Substitutions in a nanobody designed against a Jannaschia Hint domain protein

The target was a Hedgehog/Intein (Hint) domain-containing protein from Jannaschia, possibly represented here by a single domain. Its site comprised strand segments, adjoining helices and proline-rich loops.

Target sequence: MSQPRIFAAPSANPETDVAPRPKRVSPDVEPAPRRVPALDAGPEALPCLHAGVRVQTPDGAVLVEVLKAGQRVVLHGGQEATLTNVERFVISRPDWAYRAPTWPIRVPVGALGNTAPLRLSPGMRVLLQGPAVSERCGGEVLVAIRDLVGIGGIARDRPLSDIRYFQLSLPDHALLSVEGAYCETAPAGPRLVRPEAERGAARIAFASMSGRPLLE

Starting nanobody (123 residues): QVQLQESGGGLVQPGGSLRLSCAASGDFLSILSMGWYRQAPGHQRELVAVKYSDGGANYTESVKGRFTISRDNARKMVYLQMNSLKPEDTAVYYCNAAASWKQGYVESERDYWGQGTQVTVSS

Predicted structure:
């Protein structure tokens, strides 16, 4: 029953033999299900915008799904840059239905100063700024949107159809202007919120800002 | 991954014609679209024509009626027939292909680009 060579000897298929079958065949009914999903391996861990989000360009706000390499976008501060790549990721219903960590995070209008609702990958980092952030964090910070869930109406958003994530790349790390919020690009930048204590400070600062509308 | 080889660029007089060719090779599950973009000095790269896997095509307005995109799926080729060329068509023309594959629970799609071929229309 234990197989000496589940992979047939090299003589089994001479012209196709160079690619070993990935070890998807294990010697027994593999207890591999113990393996947890690798969030950092999928696009939900990357800085992605969901289809339907609009990105500011010199010619106006444009749906992310129509952007391609070679097109210009507007950055935080008003500068322009040229996209070097756009990579699209699709996660279909059988794959996301029981993987809530893949689901987009919905940002209601105004929660980040945004003028329209946003749907972002959980790993998308957004800019937090303002007096409360400066006081508690020592300046502006980038925070993964998943770390703001439960504040300001920000929540995981169960999909209604396929998840469609877009990762935009520039020559250097930058912040895109996205409906009035600022979202990071690839490659990854140095403005990460670390360690865990600083993540807590950012959440406290953000919660303070979100409660301010009640004081009017 | 996907490699794109362009050919057919060159110098031509106004009113002339050129035919660009692009061959795709490499590892991919499917090619969703193939097309041509162009970039003139000081301008953004812009779409010229794209041919989708379902047979549909799109053209930028300035080339409609003058340019024709076609695709040979068996040879993994795309062609751009450019007629009635004008000086404003002068640019580097890039072949583009959108190709897809699946890794685990994710289907990914990425644009691939050729190195570009110069088209110059001058009297």
């Amino acid at each position: 029953m234990s197989q000496p060579r589940i992979f047939a000897a090299p003589s089994a298929n001479p012209e196709t033999d160079v690619a070993p079958r990935p070890k998807r065949v294990s010697p027994d009914v593999e207890p591999a299900p113990r393996r947890v999903p690798a969030l950092d391996a999928g696009p939900e861990a990357l800085p992605c915008l969901h289809a339907g989000v609009r990105v500011q360009t010199p010619d106006g706000a444009v749906l992310v799904e129509v952007l391609k390499a070679g097109q210009r976008v507007v950055l935080h501060g008003g500068q322009e840059a040229t996209l070097t790549n756009v990579e699209r990721f699709v996660i279909s219903r059988p794959d996301w239905a029981y993987r809530a960590p893949t689901w987009p995070i919905r940002v209601p209008v105004g929660a980040l100063g945004n003028t329209a609702p946003l749907r972002l990958s959980p790993g998308m980092r957004v800019l937090l700024q303002g007096p409360a952030v400066s006081e508690r964090c020592g300046g502006e910070v980038l925070v993964a949107i998943r770390d703001l869930v439960g504040i300001g109406g920000i929540a995981r958003d169960r999909p209604l159809s396929d998840i469609r994530y877009f990762q935009l790349s520039l020559p250097d790390h930058a912040l895109l202007s996205v409906e009035g919020a600022y979202c990071e690009t690839a490659p990854a930048g140095p403005r990460l919120v670390r360690p865990e204590a600083e993540r807590g400070a950012a959440r406290i600062a953000f919660a303070s800002m979100s409660g301010r509308p009640l004081l009017e | 991954q996907v490699q794109l080889q362009e050919s057919g660029g060159g110098l031509v007089q106004p009113g002339g014609s050129l035919r660009l060719s692009c061959a795709a090779s490499g590892d991919f599950l499917s090619i969703l679209s193939m097309g041509w973009y162009r970039q003139a000095p000081g301008h953004q790269r812009e779409l010229v024509a794209v041919k989708y896997s379902d047979g549909g095509a799109n053209y930028t307005e300035s080339v409609k009626g003058r340019f024709t995109i076609s695709r040979d799926n068996a040879r993994k080729m795309v062609y751009l027939q450019m007629n009635s060329l004008k000086p404003e068509d002068t640019a580097v023309y890039y072949c583009n292909a959108a190709a897809s594959w699946k890794q685990g629970y994710v289907e990914s799609e990425r644009d691939y680009w050729g190195q570009g071929t110069q088209v110059t229309v001058s009297s």

Residues were numbered sequentially along each chain, without an antibody numbering scheme. All structures and binding effects described here were computed, and none was measured experimentally.

In the starting model, binder CDR3 residues 105 to 109 lay along target Arg88 to Ile91, with backbone hydrogen bonds from Glu107 to Val90 and from Glu109 to Arg88. Binder Asp111 formed a salt bridge with target Lys68. Each mutant was made from, and compared with, the current lead, initially this design. Substituted positions below belong to the binder and their contact partners to the target.

Ala98Leu replaced a CDR3 alanine that had no persistent target contact. Predicted affinity increased, and the mutant became the current lead. The nanobody adopted a different pose, with Leu98 grazing Pro22 and Arg88. Such light contacts explained little, although the larger side chain may have influenced how the loop sat.

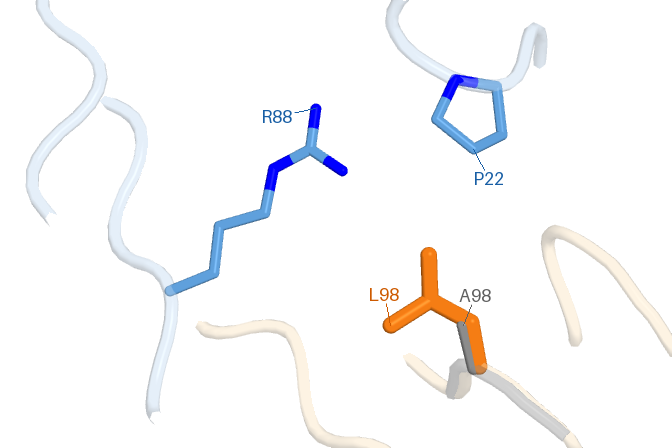
Ala98Leu near Pro22 and Arg88, with the old binder laid onto the new pose (old side chain gray, new side chain orange, target residues blue). The close-ups each come from a single predicted structure, whose polar contacts are dashed; some don't hold up in repeat predictions, and the text doesn't count them.

Asp27Thr + Tyr105Lys + Asp111Pro altered a light CDR1 contact with Arg35, the salt bridge to Lys68, and a tyrosine that hydrogen-bonded to Glu44 and packed against Ile91, Asp95, Arg99 and Thr102. The mutant ranked far worse. No reliable pose emerged. Losing both the ring and the salt bridge was a plausible cause, but their effects were not separable.

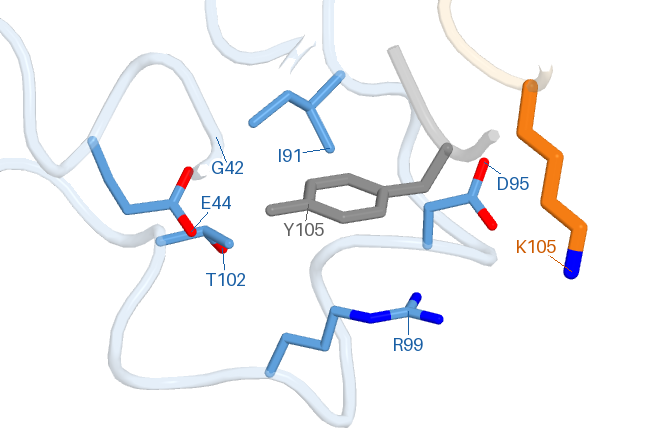
Tyr105Lys laid onto the earlier pose, among Glu44, Ile91, Asp95, Arg99 and Thr102.

In Tyr52Thr + Asn96Asp + Ser100Gly, the original CDR2 tyrosine rested on Pro22, while CDR3 Asn96 and Ser100 brushed Lys68 and Arg24, respectively. The modelled interaction became weaker. Asp96 gained a salt bridge to Lys68, but positions 52 and 100 lost contact, and binder Arg110 lost its salt bridge to Glu87. The new charge pair apparently did not offset the other changes.

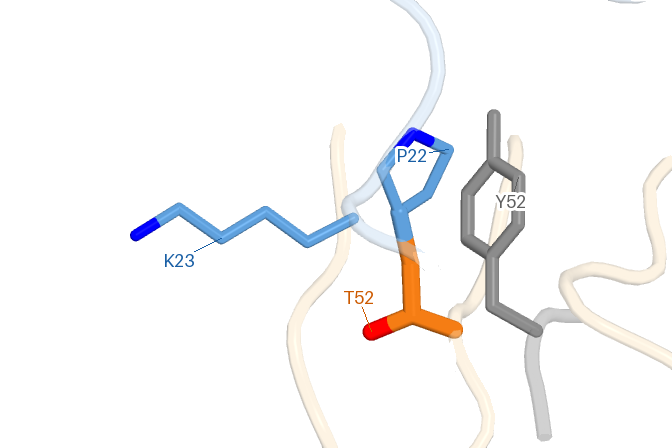
Tyr52Thr near Pro22 and Lys23.

Ala99Val enlarged a CDR3 residue with no steady partner. Predicted affinity was essentially unchanged, and the substitution was not retained. Valine likewise made no lasting contact.

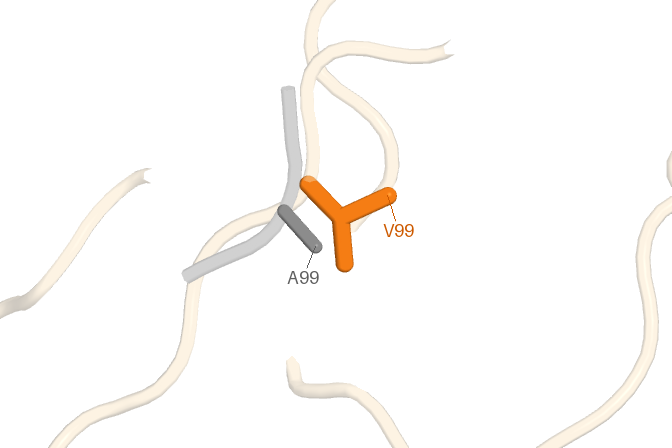
Ala99Val, with no target residue close enough to be drawn.

Ala99Val + Glu107Ile + Ser108Ile combined that valine with two more CDR3 changes. Glu107 had salt bridges to Arg21 and Arg24 besides its backbone bond to Val90, and Ser108 lightly touched Arg88 and Phe89. The combination was predicted to boost binding and became the current lead. Ile107 kept the backbone bond and packed on Val90, while Ile108 packed on Phe89. Since Ala99Val alone had been neutral, one or both isoleucines probably contributed. Their branched, nonpolar side chains suit strand pairing and this hydrophobic surface.

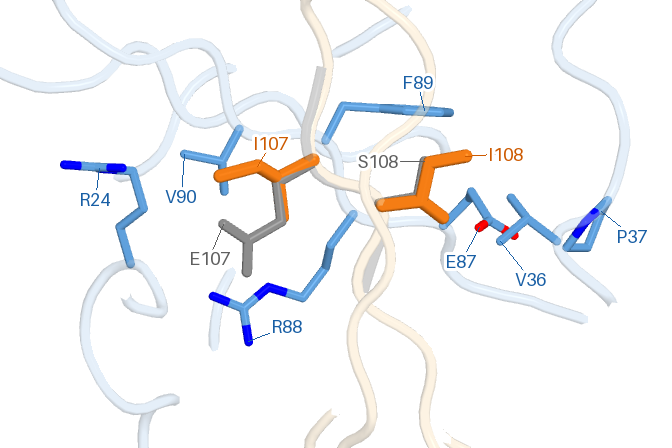
Glu107Ile and Ser108Ile beside Arg88, Phe89 and Val90.

Leu32Arg + Ser100Thr changed a CDR1 and a CDR3 residue, neither in sustained contact with the target. The mutant ranked about level with the current lead, which stood. Neither replacement found a partner.

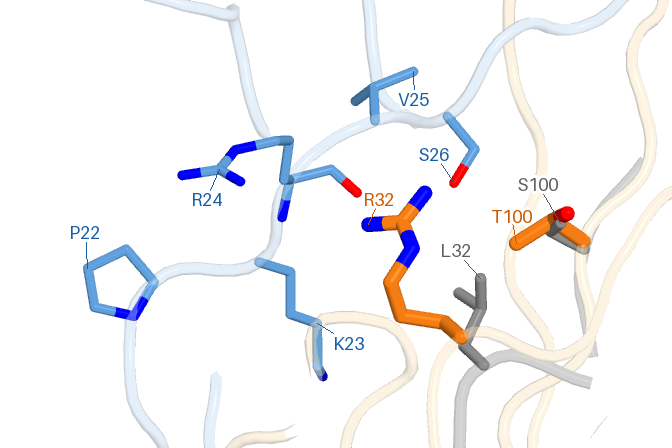
Leu32Arg and Ser100Thr near the Pro22 to Ser26 segment.

Leu32Gln + Val106Phe + Ile108Arg involved the unengaged Leu32, a valine packed on Leu39, Pro43 and Phe89, and the isoleucine on Phe89. Predicted affinity hardly moved, and the lead was kept. Gln32 grazed Val25, and Phe106 added Gly42 to the valine's contacts. Arg108 packed on Leu39 and Phe89, hydrogen-bonded to the Pro37 backbone and formed a salt bridge with Glu87. The cost of stripping water from a charged group may have cancelled these gains.

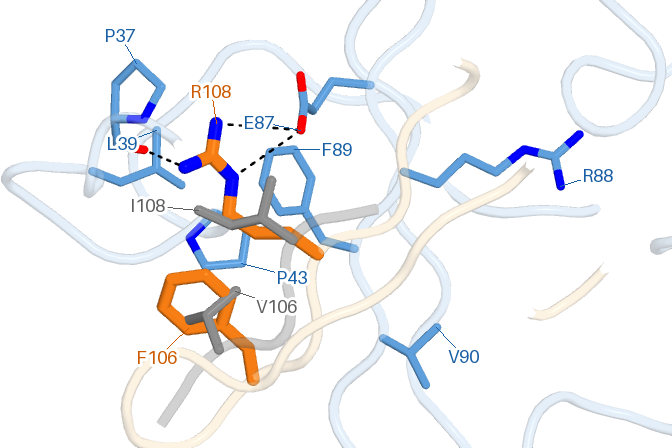
Val106Phe and Ile108Arg near Pro37, Leu39, Pro43, Glu87 and Phe89.

Leu32Glu + Tyr105Gly paired another change at position 32 with removal of the ring lodged among Ile91, Asp95, Arg99 and Thr102. Predicted affinity was lower. Glu32 only brushed Arg24, Gly105 made faint contacts, and binder Lys102 lost its salt bridge to Asp95. The missing ring was the likelier cause, although it was not isolated here.

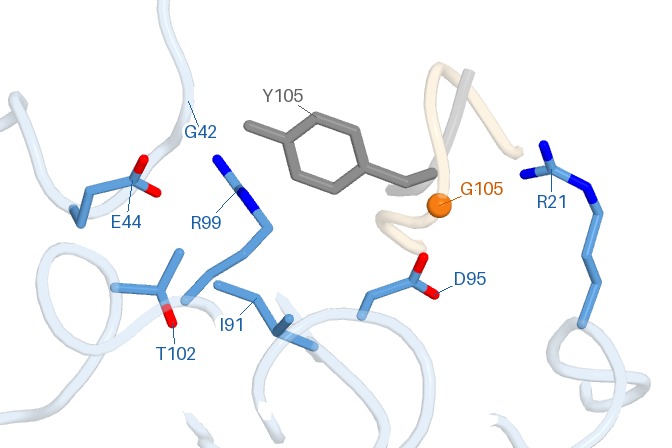
Tyr105Gly with Glu44, Ile91, Asp95, Arg99 and Thr102.

Tyr105Phe removed only the hydroxyl, the group suited to the hydrogen bond with Glu44. The modelled interaction was about as strong as before, leaving the lead in place. Despite a different pose and loss of that bond, phenylalanine packed on the same four residues, suggesting that the ring mattered more than the hydroxyl.

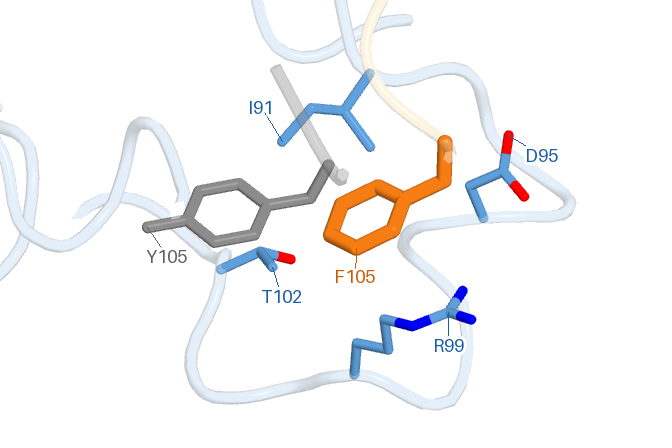
Tyr105Phe among Ile91, Asp95, Arg99 and Thr102, with the old binder laid onto the new pose.

Leu98Ile exchanged a leucine that now just reached Arg88 for its isomer. The ranking stayed much the same, and leucine was retained. Isoleucine made the same marginal contact, and losses elsewhere, including binder Tyr37 packing on Lys68, had no evident cost.

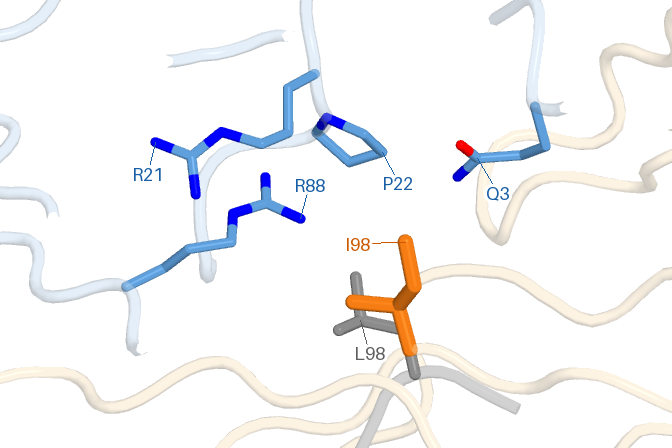
Leu98Ile near Arg21, Pro22 and Arg88.

Tyr105Asn put a small amide in place of the ring spanning Glu44, Ile91, Asp95, Arg99 and Thr102. It was predicted to diminish binding sharply. In a different pose, Asn105 touched only Asp95, to which it hydrogen-bonded. Together with the phenylalanine result, this implied that a polar bond could not replace broad aromatic packing.

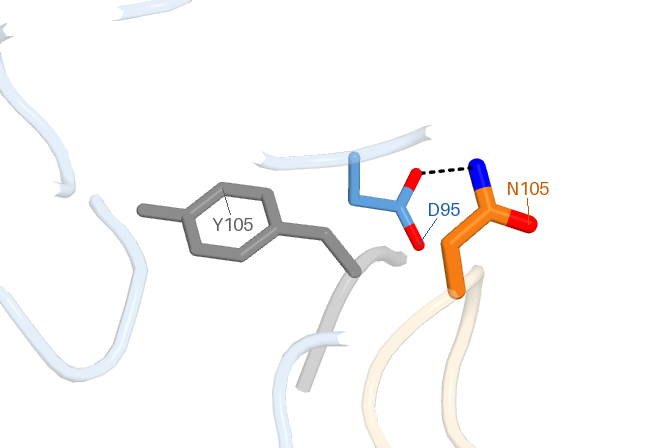
Tyr105Asn beside Asp95, with the old binder laid onto the new pose.

Leu98Ile + Val106Gly + Ile108Leu changed the light Arg88 contact and two residues covering Phe89, of which Val106 also met Leu39 and Pro43. Predicted affinity fell steeply, and the complex could not be placed with confidence. Leu98Ile had been neutral alone, so suspicion fell on the other two, particularly the glycine, which removes packing and loosens the backbone.

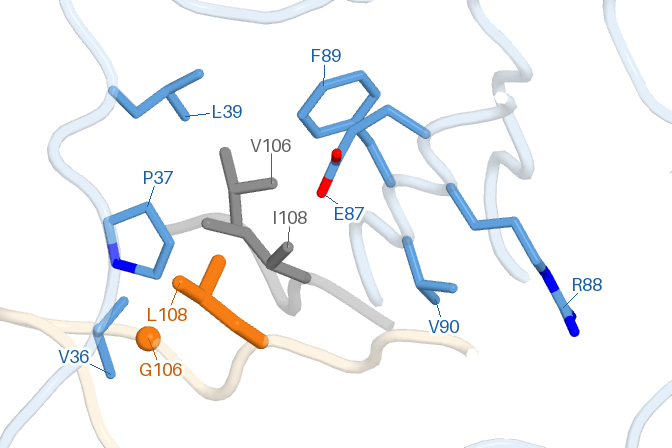
Ile108Leu and Val106Gly laid onto the earlier pose, near Leu39, Arg88, Phe89 and Val90.

Ile107Phe enlarged the residue that packed on Val90 and paired with its backbone. The mutant ranked neither better nor worse and was not adopted. The side-chain packing disappeared while the backbone bond persisted, suggesting that the bond was the more important feature.

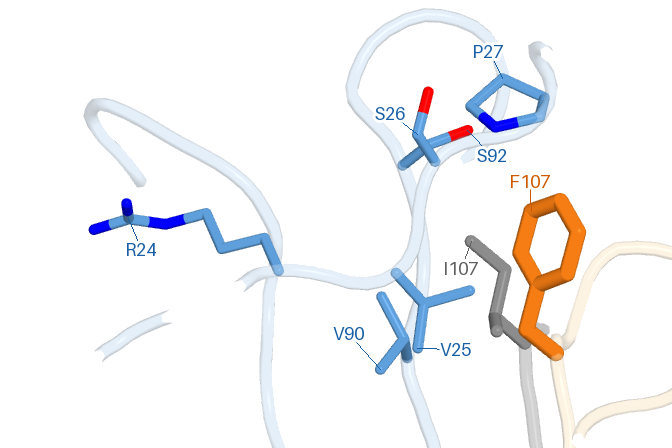
Ile107Phe near Arg24, Pro27, Val90 and Ser92.

Leu98Gln made the residue at the edge of Arg88 polar. Predicted affinity was similar, so the lead remained. Gln98 skimmed Lys68 and Arg88. With leucine, isoleucine and glutamine comparable, the earlier gain over alanine may have reflected size more than hydrophobicity.

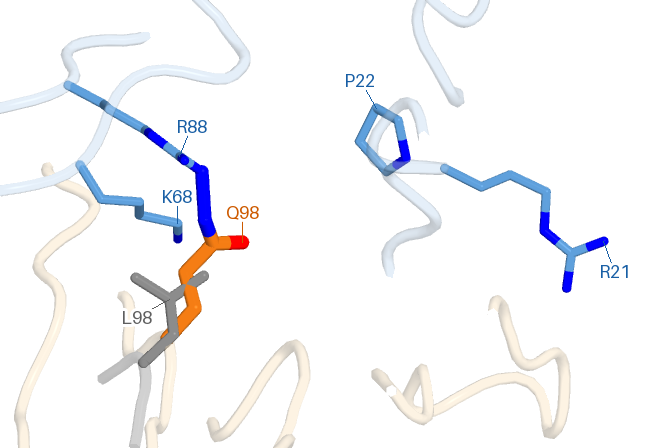
Leu98Gln near Lys68 and Arg88.

Leu32Ala + Tyr52Ile + Ser100Tyr altered one residue in each CDR, none with a stable contact in the current lead. The modelled interaction became much weaker. Tyr100 packed on Pro27, while the binder framework lost Tyr37 packing on Lys68 and the Gln44 hydrogen bond to Asp59. Both losses had been tolerated with Leu98Ile, so the contacts did not explain the drop.

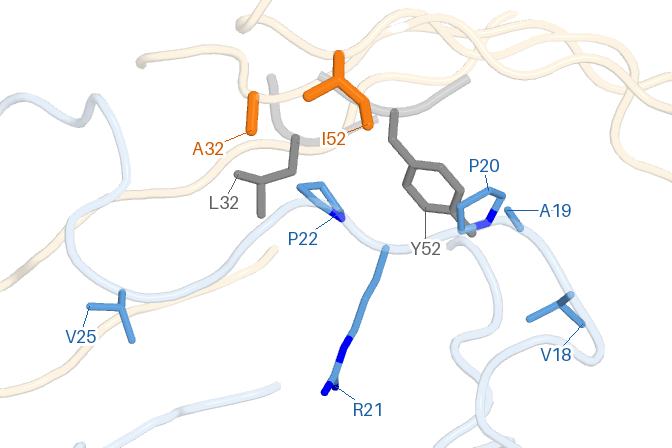
Tyr52Ile and Leu32Ala near Val18, Pro20, Pro22 and Val25.

Asp27Ile + Ser30Arg changed two CDR1 residues, an aspartate then forming a salt bridge with Arg35 and a serine with no regular partner. Predicted affinity increased markedly, and the mutant became the current lead. The pose shifted, with Ile27 grazing Glu30 and Pro33 and Arg30 grazing Asp28. These contacts were too slight to account for the gain, although a more positive CDR1 may have suited this acidic stretch. Neither substitution was tested alone.

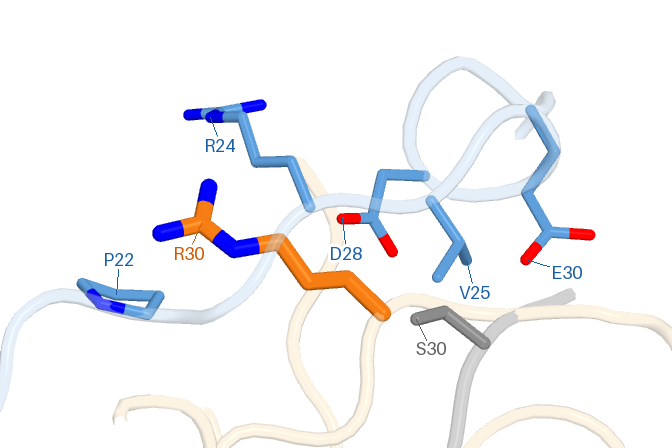
Ser30Arg near Arg24, Asp28 and Glu30.

This mutant was the best design overall. It carried Asp27Ile + Ser30Arg + Ala98Leu + Ala99Val + Glu107Ile + Ser108Ile, had a confidently modelled interface and ranked far better than the start.

Final sequence: QVQLQESGGGLVQPGGSLRLSCAASGIFLRILSMGWYRQAPGHQRELVAVKYSDGGANYTESVKGRFTISRDNARKMVYLQMNSLKPEDTAVYYCNALVSWKQGYVIIERDYWGQGTQVTVSS

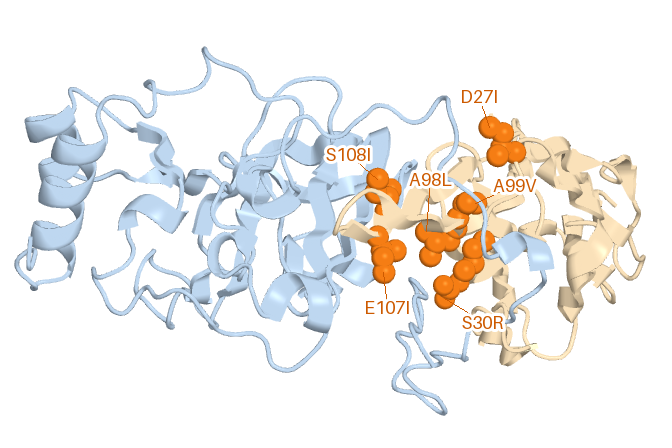
The final complex, with the target pale blue, the binder pale orange and side chains differing from the start as orange spheres.

The predictions favored a CDR3 paired with the backbone of target Arg88 and Val90 through binder positions 109 and 107. The clearest requirement was an aromatic ring at binder 105, tyrosine or phenylalanine, against target Ile91, Asp95, Arg99 and Thr102. They also favored a nonpolar side chain at 106 over target Pro43 and Phe89, isoleucines at 107 and 108 (with some latitude at both), a residue larger than alanine at 98, and the Ile27 and Arg30 pair in CDR1. Binder Lys102, Glu109, Arg110 and Asp111 formed salt bridges with target Asp95, Arg88, Glu87 and Lys68, respectively, though none was tested singly. The models argued against small or nonaromatic residues at 105 and, less directly, against glycine at 106, proline at 111 and replacement of Tyr52. Added salt bridges did not by themselves indicate higher predicted affinity.